The site on this target, the methyltransferase FkbM domain-containing protein of Paralvinella palmiformis, posed a mixed chemical problem. A helix, a strand and neighbouring loops placed greasy side chains among charged ones, so a binder had to cover the former without stranding the latter. The binder was a nanobody of 117 residues, numbered sequentially along its chain rather than by an antibody scheme. Every structure and binding outcome here was computed, and none rests on a measurement.

Target sequence: MLNACLSPTRKATTLNFTQYGTAGGLTDLIPDEQREFFGYKRKPIEIQCFPLYSILSALGIKKIDYFSLDIEGPEVEVLQTIPLNEIIINVLSVEKRIMNNPNGTAKKIDDIIRVLKPYGYHMERIVYLDVIVSRLPTN

Starting design: QVQLQESGGGLVQAGGSLRLSCKASGITVSDFDFTWYRQAPGKERELVALIFGGDPAYTVDSVKGRFTISRDNVQNTVYLEMNNLKPEDTAVYYCNAQDEEEESEYWGQGTQVTVSS

Predicted structure:
Amino acid sequence: MLNACLSPTRKATTLNFTQYGTAGGLTDLIPDEQREFFGYKRKPIEIQCFPLYSILSALGIKKIDYFSLDIEGPEVEVLQTIPLNEIIINVLSVEKRIMNNPNGTAKKIDDIIRVLKPYGYHMERIVYLDVIVSRLPTN
Amino acid sequence: QVQLQESGGGLVQAGGSLRLSCKASGITVSDFDFTWYRQAPGKERELVALIFGGDPAYTVDSVKGRFTISRDNVQNTVYLEMNNLKPEDTAVYYCNAQDEEEESEYWGQGTQVTVSS
């Protein structure tokens, strides 16, 4: 098991991770009022992040039948790092929910479809917190 | 007991309009995410439109600009307003309700829409 996160860019990098009690997230994505509420909260920790493609290439994986992406925020950014014309992923389940933000959830679905549509994906159904997208096998 | 009852389907000429209704009983429509699906003869069921409990909505590209999903909390009803109908819109239309927290899902029995050329 790798102790790492998925990079939101095509480069390996380190990112700051901030914890609030039982919750956590990338420091730049946490609302300012949550940060200020815990004035002496723990310092951010640096965590190593890799592009998904780099991990898959190191493992020799070129085809995935089903992939679930639920990483608590940067799903759209991570999707943009995947060369989907080189890595075959037949079905994707992507978390669409942005807590207490239905307008943001609707925009996230639109962003997911916009990123995936050039690769032949279409929306199959909604399953609670996730949107299920799939494509026909490419030639 | 939860029930979703679709109505408003029928035969319409191309270019015409219909409004489908999904009347709910046993649940409050504002608490659920609603989705319209359709299934044409010999084809897979496909998602058409969805509306969230907070009212944001999404429609698929093939019907964007022509179909509108909406909610009436007083009537406890979700609507699909369909304009500029085309023969390829011919299908049985199904209403679906989901509650993310309870992981409950309900379906209506469907209403037929037929668009003649």
């Amino acid at each position: 098991m790798l102790n790492a996160c998925l990079s939101p860019t095509r480069k390996a990098t380190t990112l700051n991770f901030t914890q609030y009690g039982t919750a956590g997230g990338l420091t730049d994505l946490i609302p300012d009022e949550q940060r200020e509420f815990f004035g002496y909260k723990r310092k951010p920790i640096e965590i190593q992040c890799f592009p998904l493609y780099s991990i898959l290439s190191a493992l020799g994986i070129k085809k995935i039948d089903y992939f679930s992406l639920d990483i608590e925020g940067p799903e759209v950014e991570v999707l943009q790092t995947i060369p989907l014309n080189e890595i075959i992923i037949n079905v994707l389940s992507v978390e669409k929910r942005i807590m207490n933000n239905p307008n943001g959830t609707a925009k996230k679905i639109d962003d997911i479809i916009r990123v995936l549509k050039p690769y032949g994906y279409h929306m199959e159904r909604i399953v609670y917190l996730d949107v299920i997208v799939s494509r026909l096998p490419t030639n | 007991q939860v029930q979703l009852q679709e109505s408003g389907g029928g035969l319409v000429q191309a270019g015409g309009s219909l409004r489908l209704s999904c009347k709910a009983s046993g649940i409050t429509v504002s608490d659920f995410d609603f989705t319209w699906y359709r299934q044409a003869p010999g084809k897979e069921r496909e998602l058409v439109a969805l509306i969230f409990g907070g009212d944001p909505a999404y429609t698929v590209d093939s019907v964007k600009g022509r179909f509108t999903i909406s909610r009436d909390n007083v009537q406890n009803t979700v609507y699909l307003e369909m304009n500029n109908l085309k023969p390829e819109d011919t299908a049985v239309y199904y209403c679906n309700a989901q509650d993310e927290e309870e992981e409950s899902e309900y379906w209506g029995q469907g209403t037929q829409v037929t668009v003649s050329s």

In the starting model, the binder's CDR2 lay against the target helix running from Pro102, its framework met the strand around Ile126, and its CDR3 reached the loops bearing Lys96, Arg97 and Tyr128.

## Trial 1: positions 56 and 103

Phenylalanine went in place of Pro56 in CDR2, and leucine in place of Glu103 in CDR3. The proline had rested on the target's Pro102 and Asn103, while the glutamate lay against Tyr128 and hydrogen-bonded to it through the backbone.

For this variant, the predicted affinity held about steady, and the starting design stayed. Both new residues kept the old contacts. A backbone hydrogen bond needs no particular side chain, which probably helped position 103 tolerate losing its charge.

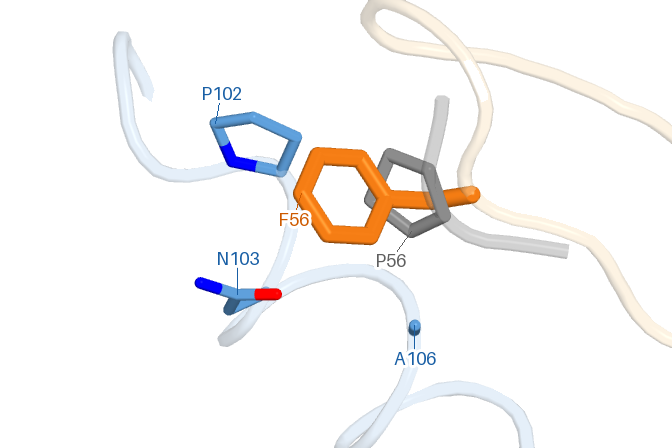
Phenylalanine in place of Pro56 near Pro102, Asn103 and Ala106, with the old side chain gray, the new one orange and the target's residues blue. Only one of the repeated predictions is pictured each time, with dashes for its possible hydrogen bonds; the text counts only contacts that most of the models share.

## Trial 2: positions 58 and 100

Lysine went in place of Tyr58 in CDR2, and aspartate in place of Glu100 in CDR3. The tyrosine had covered the target's Ile109, Asp110 and Met123. The glutamate had formed salt bridges with Lys96 and Arg97 and leaned on Tyr128 and Leu129.

The variant showed a large predicted loss and was dropped. It had no reliable modelled pose. Aspartate is one carbon shorter and may have fallen short of the basic pair, while lysine brought charge to a partly greasy patch. Either could have been responsible.

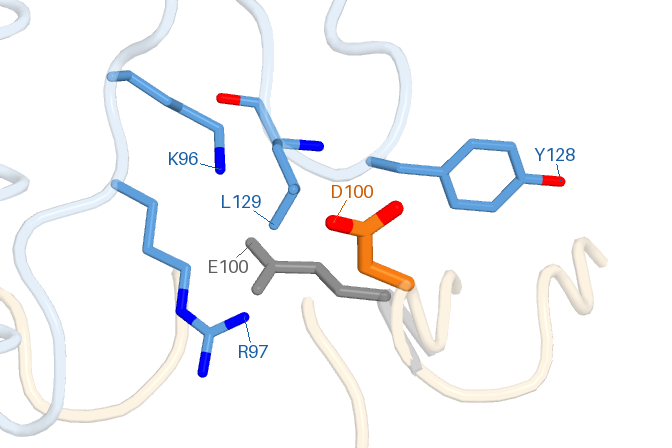
Aspartate in place of Glu100, laid onto the earlier design's pose, with the target's Lys96, Arg97, Tyr128 and Leu129.

## Trial 3: positions 98 and 100

Asparagine went in place of Gln98, and leucine in place of the salt-bridging Glu100. The glutamine, also in CDR3, had hydrogen-bonded to the target's backbone at Ile126 and Tyr128 and touched the Tyr128 side chain.

With these changes, the binder was predicted to bind far more loosely, and they were discarded. The model could not place it with confidence. Leucine cannot form salt bridges and a shorter amide might miss the target's backbone, so two polar anchors may have gone together.

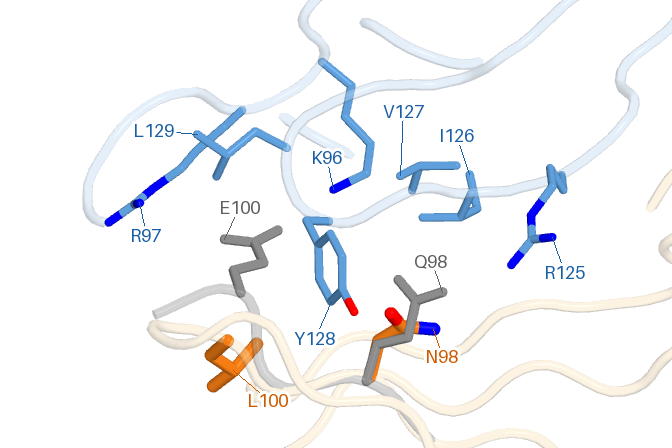
Leucine in place of Glu100 and asparagine in place of Gln98, laid onto the earlier design's pose, with the target's Lys96, Arg97 and Arg125 through Leu129.

## Trial 4: positions 52 and 101

Tyrosine went in place of Phe52 in CDR2, and glutamine in place of Glu101 in CDR3. The phenylalanine had sat against the target's Lys96, Thr105, Ala106 and Ile109, whereas the glutamate only grazed Arg97.

This variant lost much of its predicted affinity and was set aside. Its position on the target was uncertain. The added hydroxyl may have crowded the helix, or removing a negative charge near Arg97 may have cost more than so light a contact suggested.

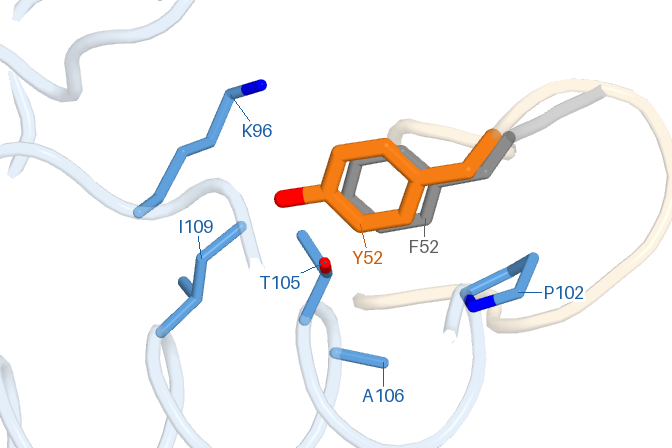
Tyrosine in place of Phe52, laid onto the earlier design's pose, with the target's Lys96, Pro102, Thr105, Ala106 and Ile109.

## Trial 5: positions 52 and 58

Glutamine went in place of Phe52, and tryptophan in place of Tyr58. Both original rings had touched the target helix, sharing Ile109.

All told, the variant was expected to bind about as before, and it was not kept. Gln52 hydrogen-bonded to the target's Lys96. Trp58 spread over Ala106, Ile109, Ile113 and Met123 and hydrogen-bonded to Asp110. However, the binder's Asp61 lost its salt bridge with Lys117 and sat near the like-charged Asp110, while its Leu50 and Glu103 no longer rested on Ile126 and Tyr128, respectively. Gains and losses apparently cancelled.

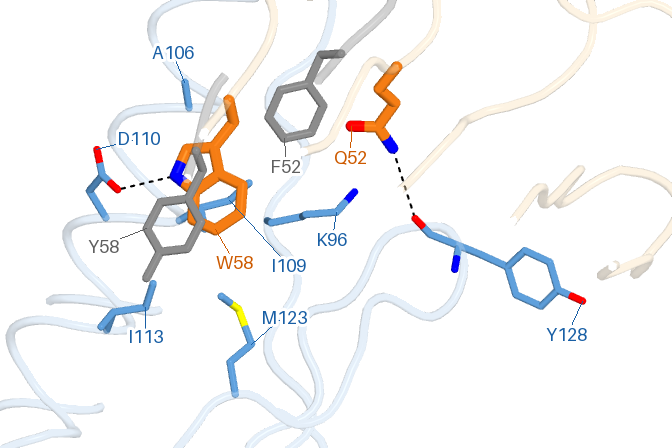
Tryptophan in place of Tyr58 and glutamine in place of Phe52, with target residues including Lys96, Ile109, Asp110, Ile113 and Met123.

## Trial 6: positions 29 and 52

Phenylalanine went in place of Val29 in CDR1, which had no lasting target contact, and leucine in place of Phe52, the ring against the target's helix and Lys96.

The bottom line was improved predicted binding, and this became the best design so far. Leu52 kept the target's Thr105 and Ala106, left Lys96 and Ile109, and reached Pro102. The binder's Glu105 also came to rest on Tyr128. A smaller nonpolar side chain may have fitted the start of the helix better, although Phe29, still without a steady contact, could have contributed indirectly.

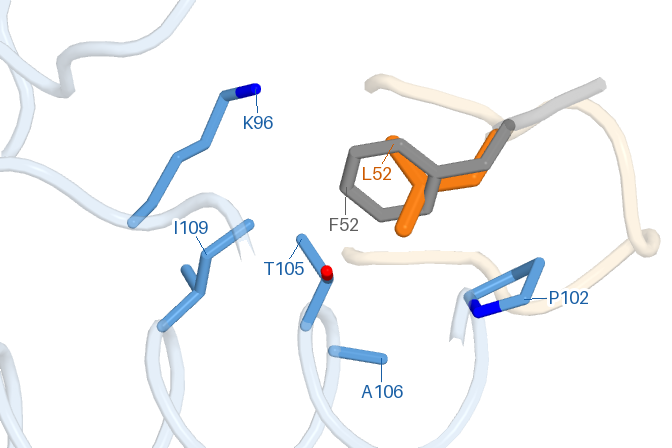
Leucine in place of Phe52, with the target's Lys96, Pro102, Thr105, Ala106 and Ile109.

## Trial 7: positions 56 and 101

Leucine went in place of Pro56, which by then touched the target's Pro102, Asn103 and Ala106. Arginine went in place of Glu101, which in this design formed a salt bridge with Arg97.

For this variant, the predicted affinity declined, and neither change was retained. No dependable pose emerged. Repulsion between the new arginine and the target's Arg97 was a plausible cause, though the leucine could not be cleared.

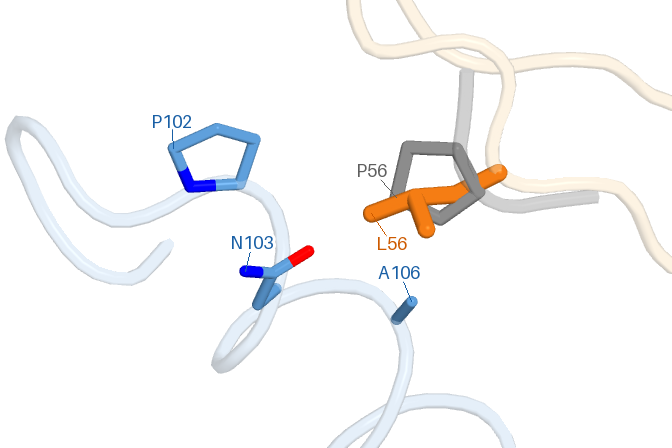
Leucine in place of Pro56, with the target's Pro102, Asn103 and Ala106.

## Trial 8: positions 99 and 103

Asparagine went in place of Asp99, and tyrosine in place of Glu103, both in CDR3. The aspartate had only brushed the target's Tyr128, while the glutamate lay against it and made the backbone hydrogen bond.

The result was near parity in predicted affinity, so the best design so far stood. Both new residues reproduced the old contacts, suggesting that neither negative charge was essential.

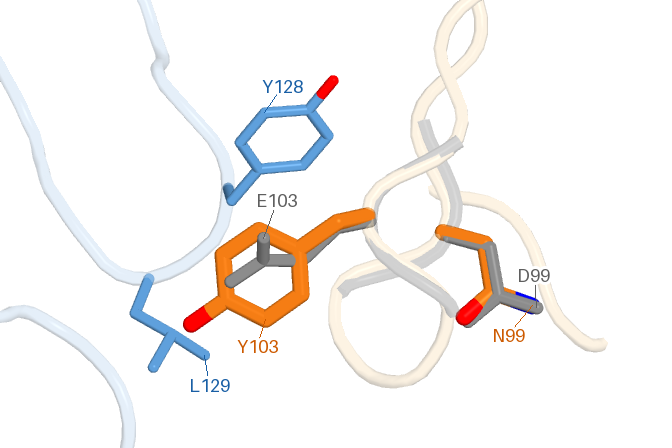
Tyrosine in place of Glu103 and asparagine in place of Asp99, with the target's Tyr128 and Leu129.

## Trial 9: positions 56 and 98

Methionine went in place of Pro56, at the start of the target helix, and asparagine in place of Gln98, which had touched Ile126 and Tyr128 and bonded to their backbone.

Carrying these changes, the binder was expected to bind far more loosely, and they were rejected. The model gave no trustworthy placement. Asn98 had now accompanied two large losses, consistent with a need for glutamine's reach, though it was never tried alone.

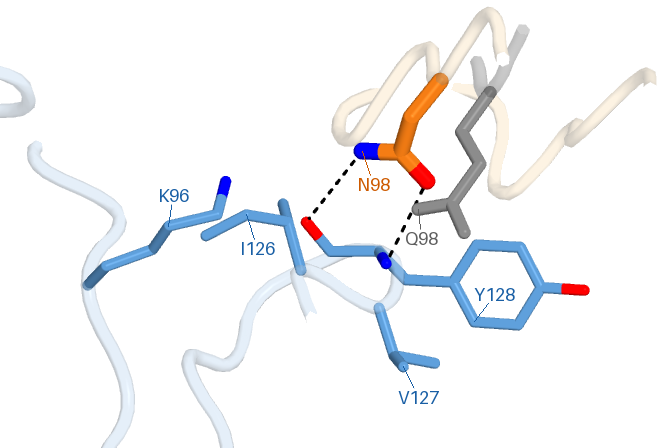
Asparagine in place of Gln98, with the target's Lys96, Ile126, Val127 and Tyr128.

## Trial 10: positions 54 and 99

Proline went in place of Gly54 in CDR2, and glycine in place of Asp99. The old residues had made only glancing contact with the target's Pro102 and Tyr128, respectively.

This variant lost predicted affinity by a wide margin and went no further. Its pose was unresolved, and such faint contacts did not explain the loss. Proline restricts a backbone and glycine loosens it, so loop shape may have suffered.

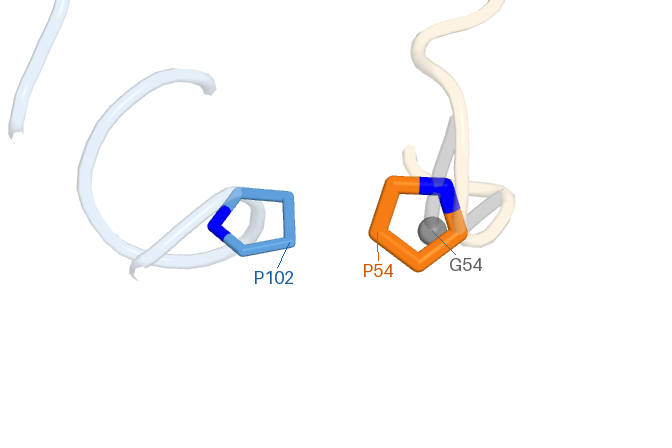
Proline in place of Gly54, with the target's Pro102.

## Trial 11: positions 50, 56, 58 and 100

Tyrosine went in place of Leu50, phenylalanine in place of Pro56, alanine in place of Tyr58 and aspartate in place of Glu100. Leu50, in CDR2, had touched the target's Ile109 and Ile126, Pro56 the start of the helix, and Tyr58 Met123. Glu100 had bridged Lys96 and Arg97.

All told, the variant was predicted to bind more weakly and was not adopted. No convincing pose was found. The shortened acid was again a suspect, but reshuffling so much bulk in CDR2 could equally have spoiled the fit.

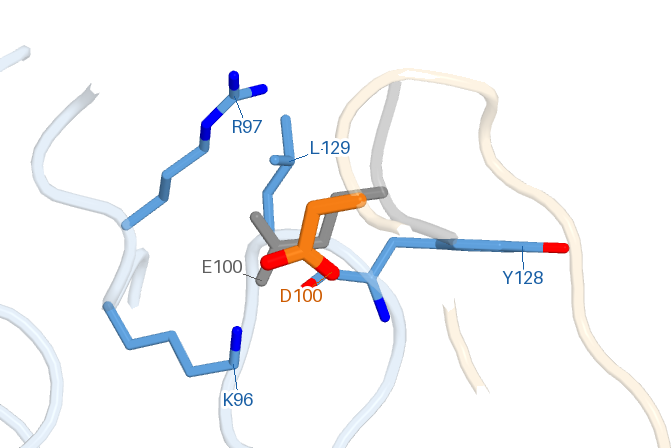
Aspartate in place of Glu100, with the target's Lys96, Arg97, Tyr128 and Leu129.

## Trial 12: positions 33, 52, 54 and 99

Histidine went in place of Leu52, and tyrosine in place of Asp33 in CDR1, Gly54 and Asp99. The leucine had rested on the target's Pro102, Thr105 and Ala106. The others had skimmed Lys96, Pro102 and Tyr128, respectively.

The bottom line was much poorer predicted binding, and the changes were abandoned. The binder could not be positioned reliably. Several new rings may have overcrowded the interface, but no single one could be blamed.

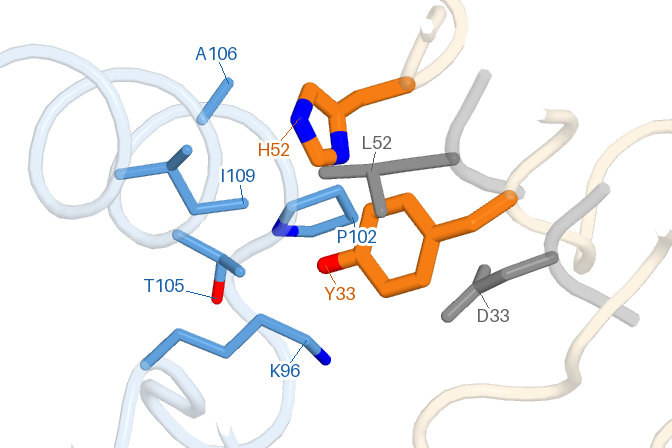
Histidine in place of Leu52 and tyrosine in place of Asp33, with the target's Lys96, Pro102, Thr105, Ala106 and Ile109.

## Trial 13: positions 50, 56, 57 and 103

Isoleucine went in place of Leu50, alanine in place of Pro56, threonine in place of Ala57 and tyrosine in place of Glu103. Leu50 had touched the target's Ile109 and Ile126, Pro56 the start of the helix, and Glu103 Tyr128. Ala57 had no regular partner.

For this variant, the predicted affinity improved, making it the best design so far. Ile50 kept the target's Ile126, Ala56 kept Pro102 and Asn103, Thr57 grazed Ala106, and Tyr103 preserved the Tyr128 contacts. The binder's Tyr58 and Lys64 both reached Asp110, the lysine by a salt bridge, while its Glu105 left Tyr128. Since Tyr103 had made little difference in trial 8, a resettling of CDR2 seemed the likelier cause.

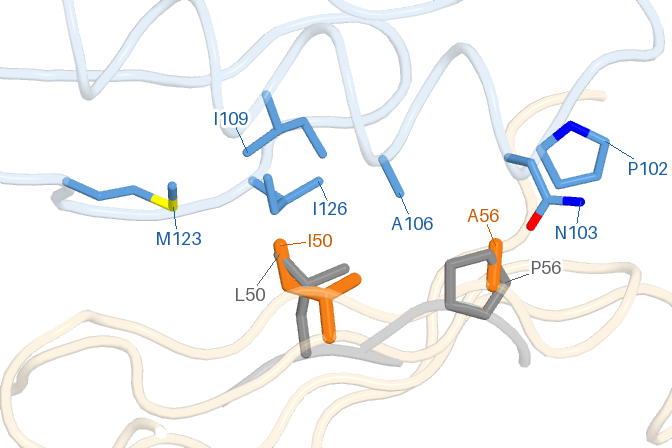
Alanine in place of Pro56 and isoleucine in place of Leu50, with the target's Pro102, Asn103, Ala106, Ile109, Met123 and Ile126.

## Trial 14: positions 57 and 58

Glutamine went in place of Thr57, which had grazed the target's Ala106, and valine in place of Tyr58, which had covered Ile109, Asp110 and Met123.

The variant brought a predicted gain and became the best design so far. Gln57 still only brushed Ala106, while Val58 gave up Met123 and sat on Ala106, Ile109 and Asp110. Compact valine may have nestled better against the helix, but it was not tested separately. The gain came even though the binder's Lys64 lost its salt bridge and its Arg45 again approached the like-charged Arg125.

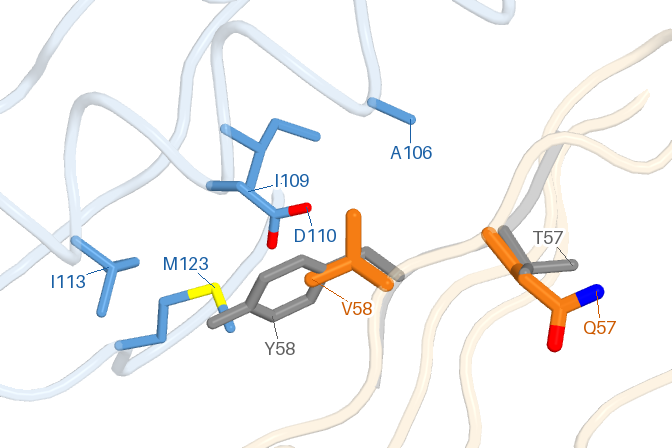
Valine in place of Tyr58 and glutamine in place of Thr57, with the target's Ala106, Ile109, Asp110, Ile113 and Met123.

## Trial 15: positions 53, 56, 100 and 101

Valine went in place of both Gly53 and Ala56, isoleucine in place of Glu100, and tryptophan in place of Glu101. Gly53 had skimmed the target's Pro102, and Ala56 had rested on Pro102 and Asn103. Glu100 had bridged Lys96 and Arg97, and Glu101 had grazed Arg97.

With these changes, the binder was predicted to bind far more loosely, and they were not kept. The valines preserved the old contacts, but Ile100 and Trp101 made only backbone hydrogen bonds, to the target's Arg97 and Tyr128, respectively. Elsewhere, the binder's Ile50 and Gln98 picked up Met123 and Val127, while its Leu47, Val58 and Gln98 lost packing against Ile126, Asp110 and Tyr128, in that order. The vanished salt bridges were the most evident explanation.

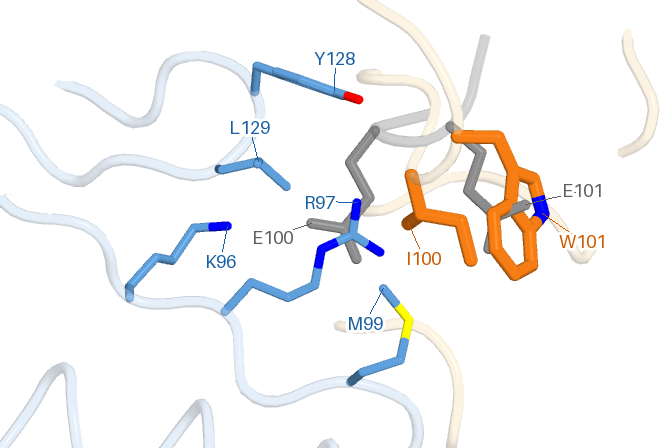
Isoleucine in place of Glu100 and tryptophan in place of Glu101, with the target's Lys96, Arg97, Met99, Tyr128 and Leu129.

## What the predictions favor

The best design overall came from trial 14. It carried Phe29, Ile50, Leu52, Ala56, Gln57, Val58 and Tyr103, had a confidently modelled interface, and was predicted to bind far better than the start.

Final design: QVQLQESGGGLVQAGGSLRLSCKASGITFSDFDFTWYRQAPGKERELVAIILGGDAQVTVDSVKGRFTISRDNVQNTVYLEMNNLKPEDTAVYYCNAQDEEEYSEYWGQGTQVTVSS

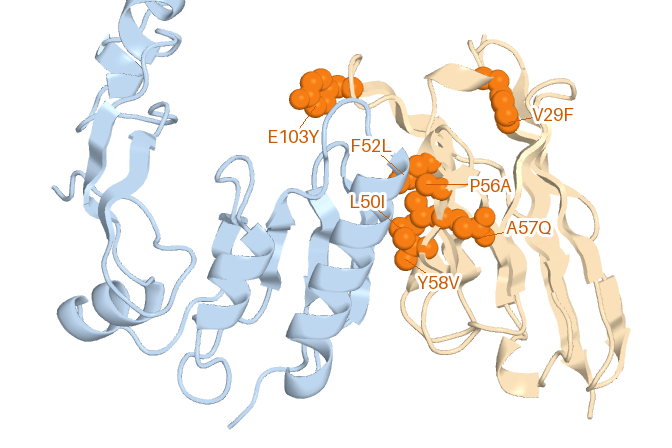
The whole final complex, with the target pale blue, the binder pale orange and the side chains that differ from the start as orange spheres.

Along the target helix, the predictions favored compact nonpolar side chains in CDR2: Leu52 on Pro102, Thr105 and Ala106, Ala56 on Pro102 and Asn103, Val58 on Ala106, Ile109 and Asp110, and Ile50 between Ile109 and Ile126. Larger residues at 56 and 58 were sometimes tolerated but never accompanied a gain.

At the target's strand and loops, they favored keeping the polar anchors. The binder's Glu100 paired with Lys96 and Arg97, and its Gln98 bonded to the backbone of Ile126 and Tyr128. Position 103 was permissive, holding Tyr128 as glutamate, leucine or tyrosine. The binder's Tyr37 and Leu47 covered the strand, and its Asp61 and Glu105 paired with Lys117 and Arg125, though none of these was varied.

The predictions argued against shortening Gln98 or Glu100, removing the acid at 100 or 101, replacing Gly54, or putting a polar ring at 52. Each of those changes came with others, so these cautions remain inferences, the best supported being to keep glutamate at 100.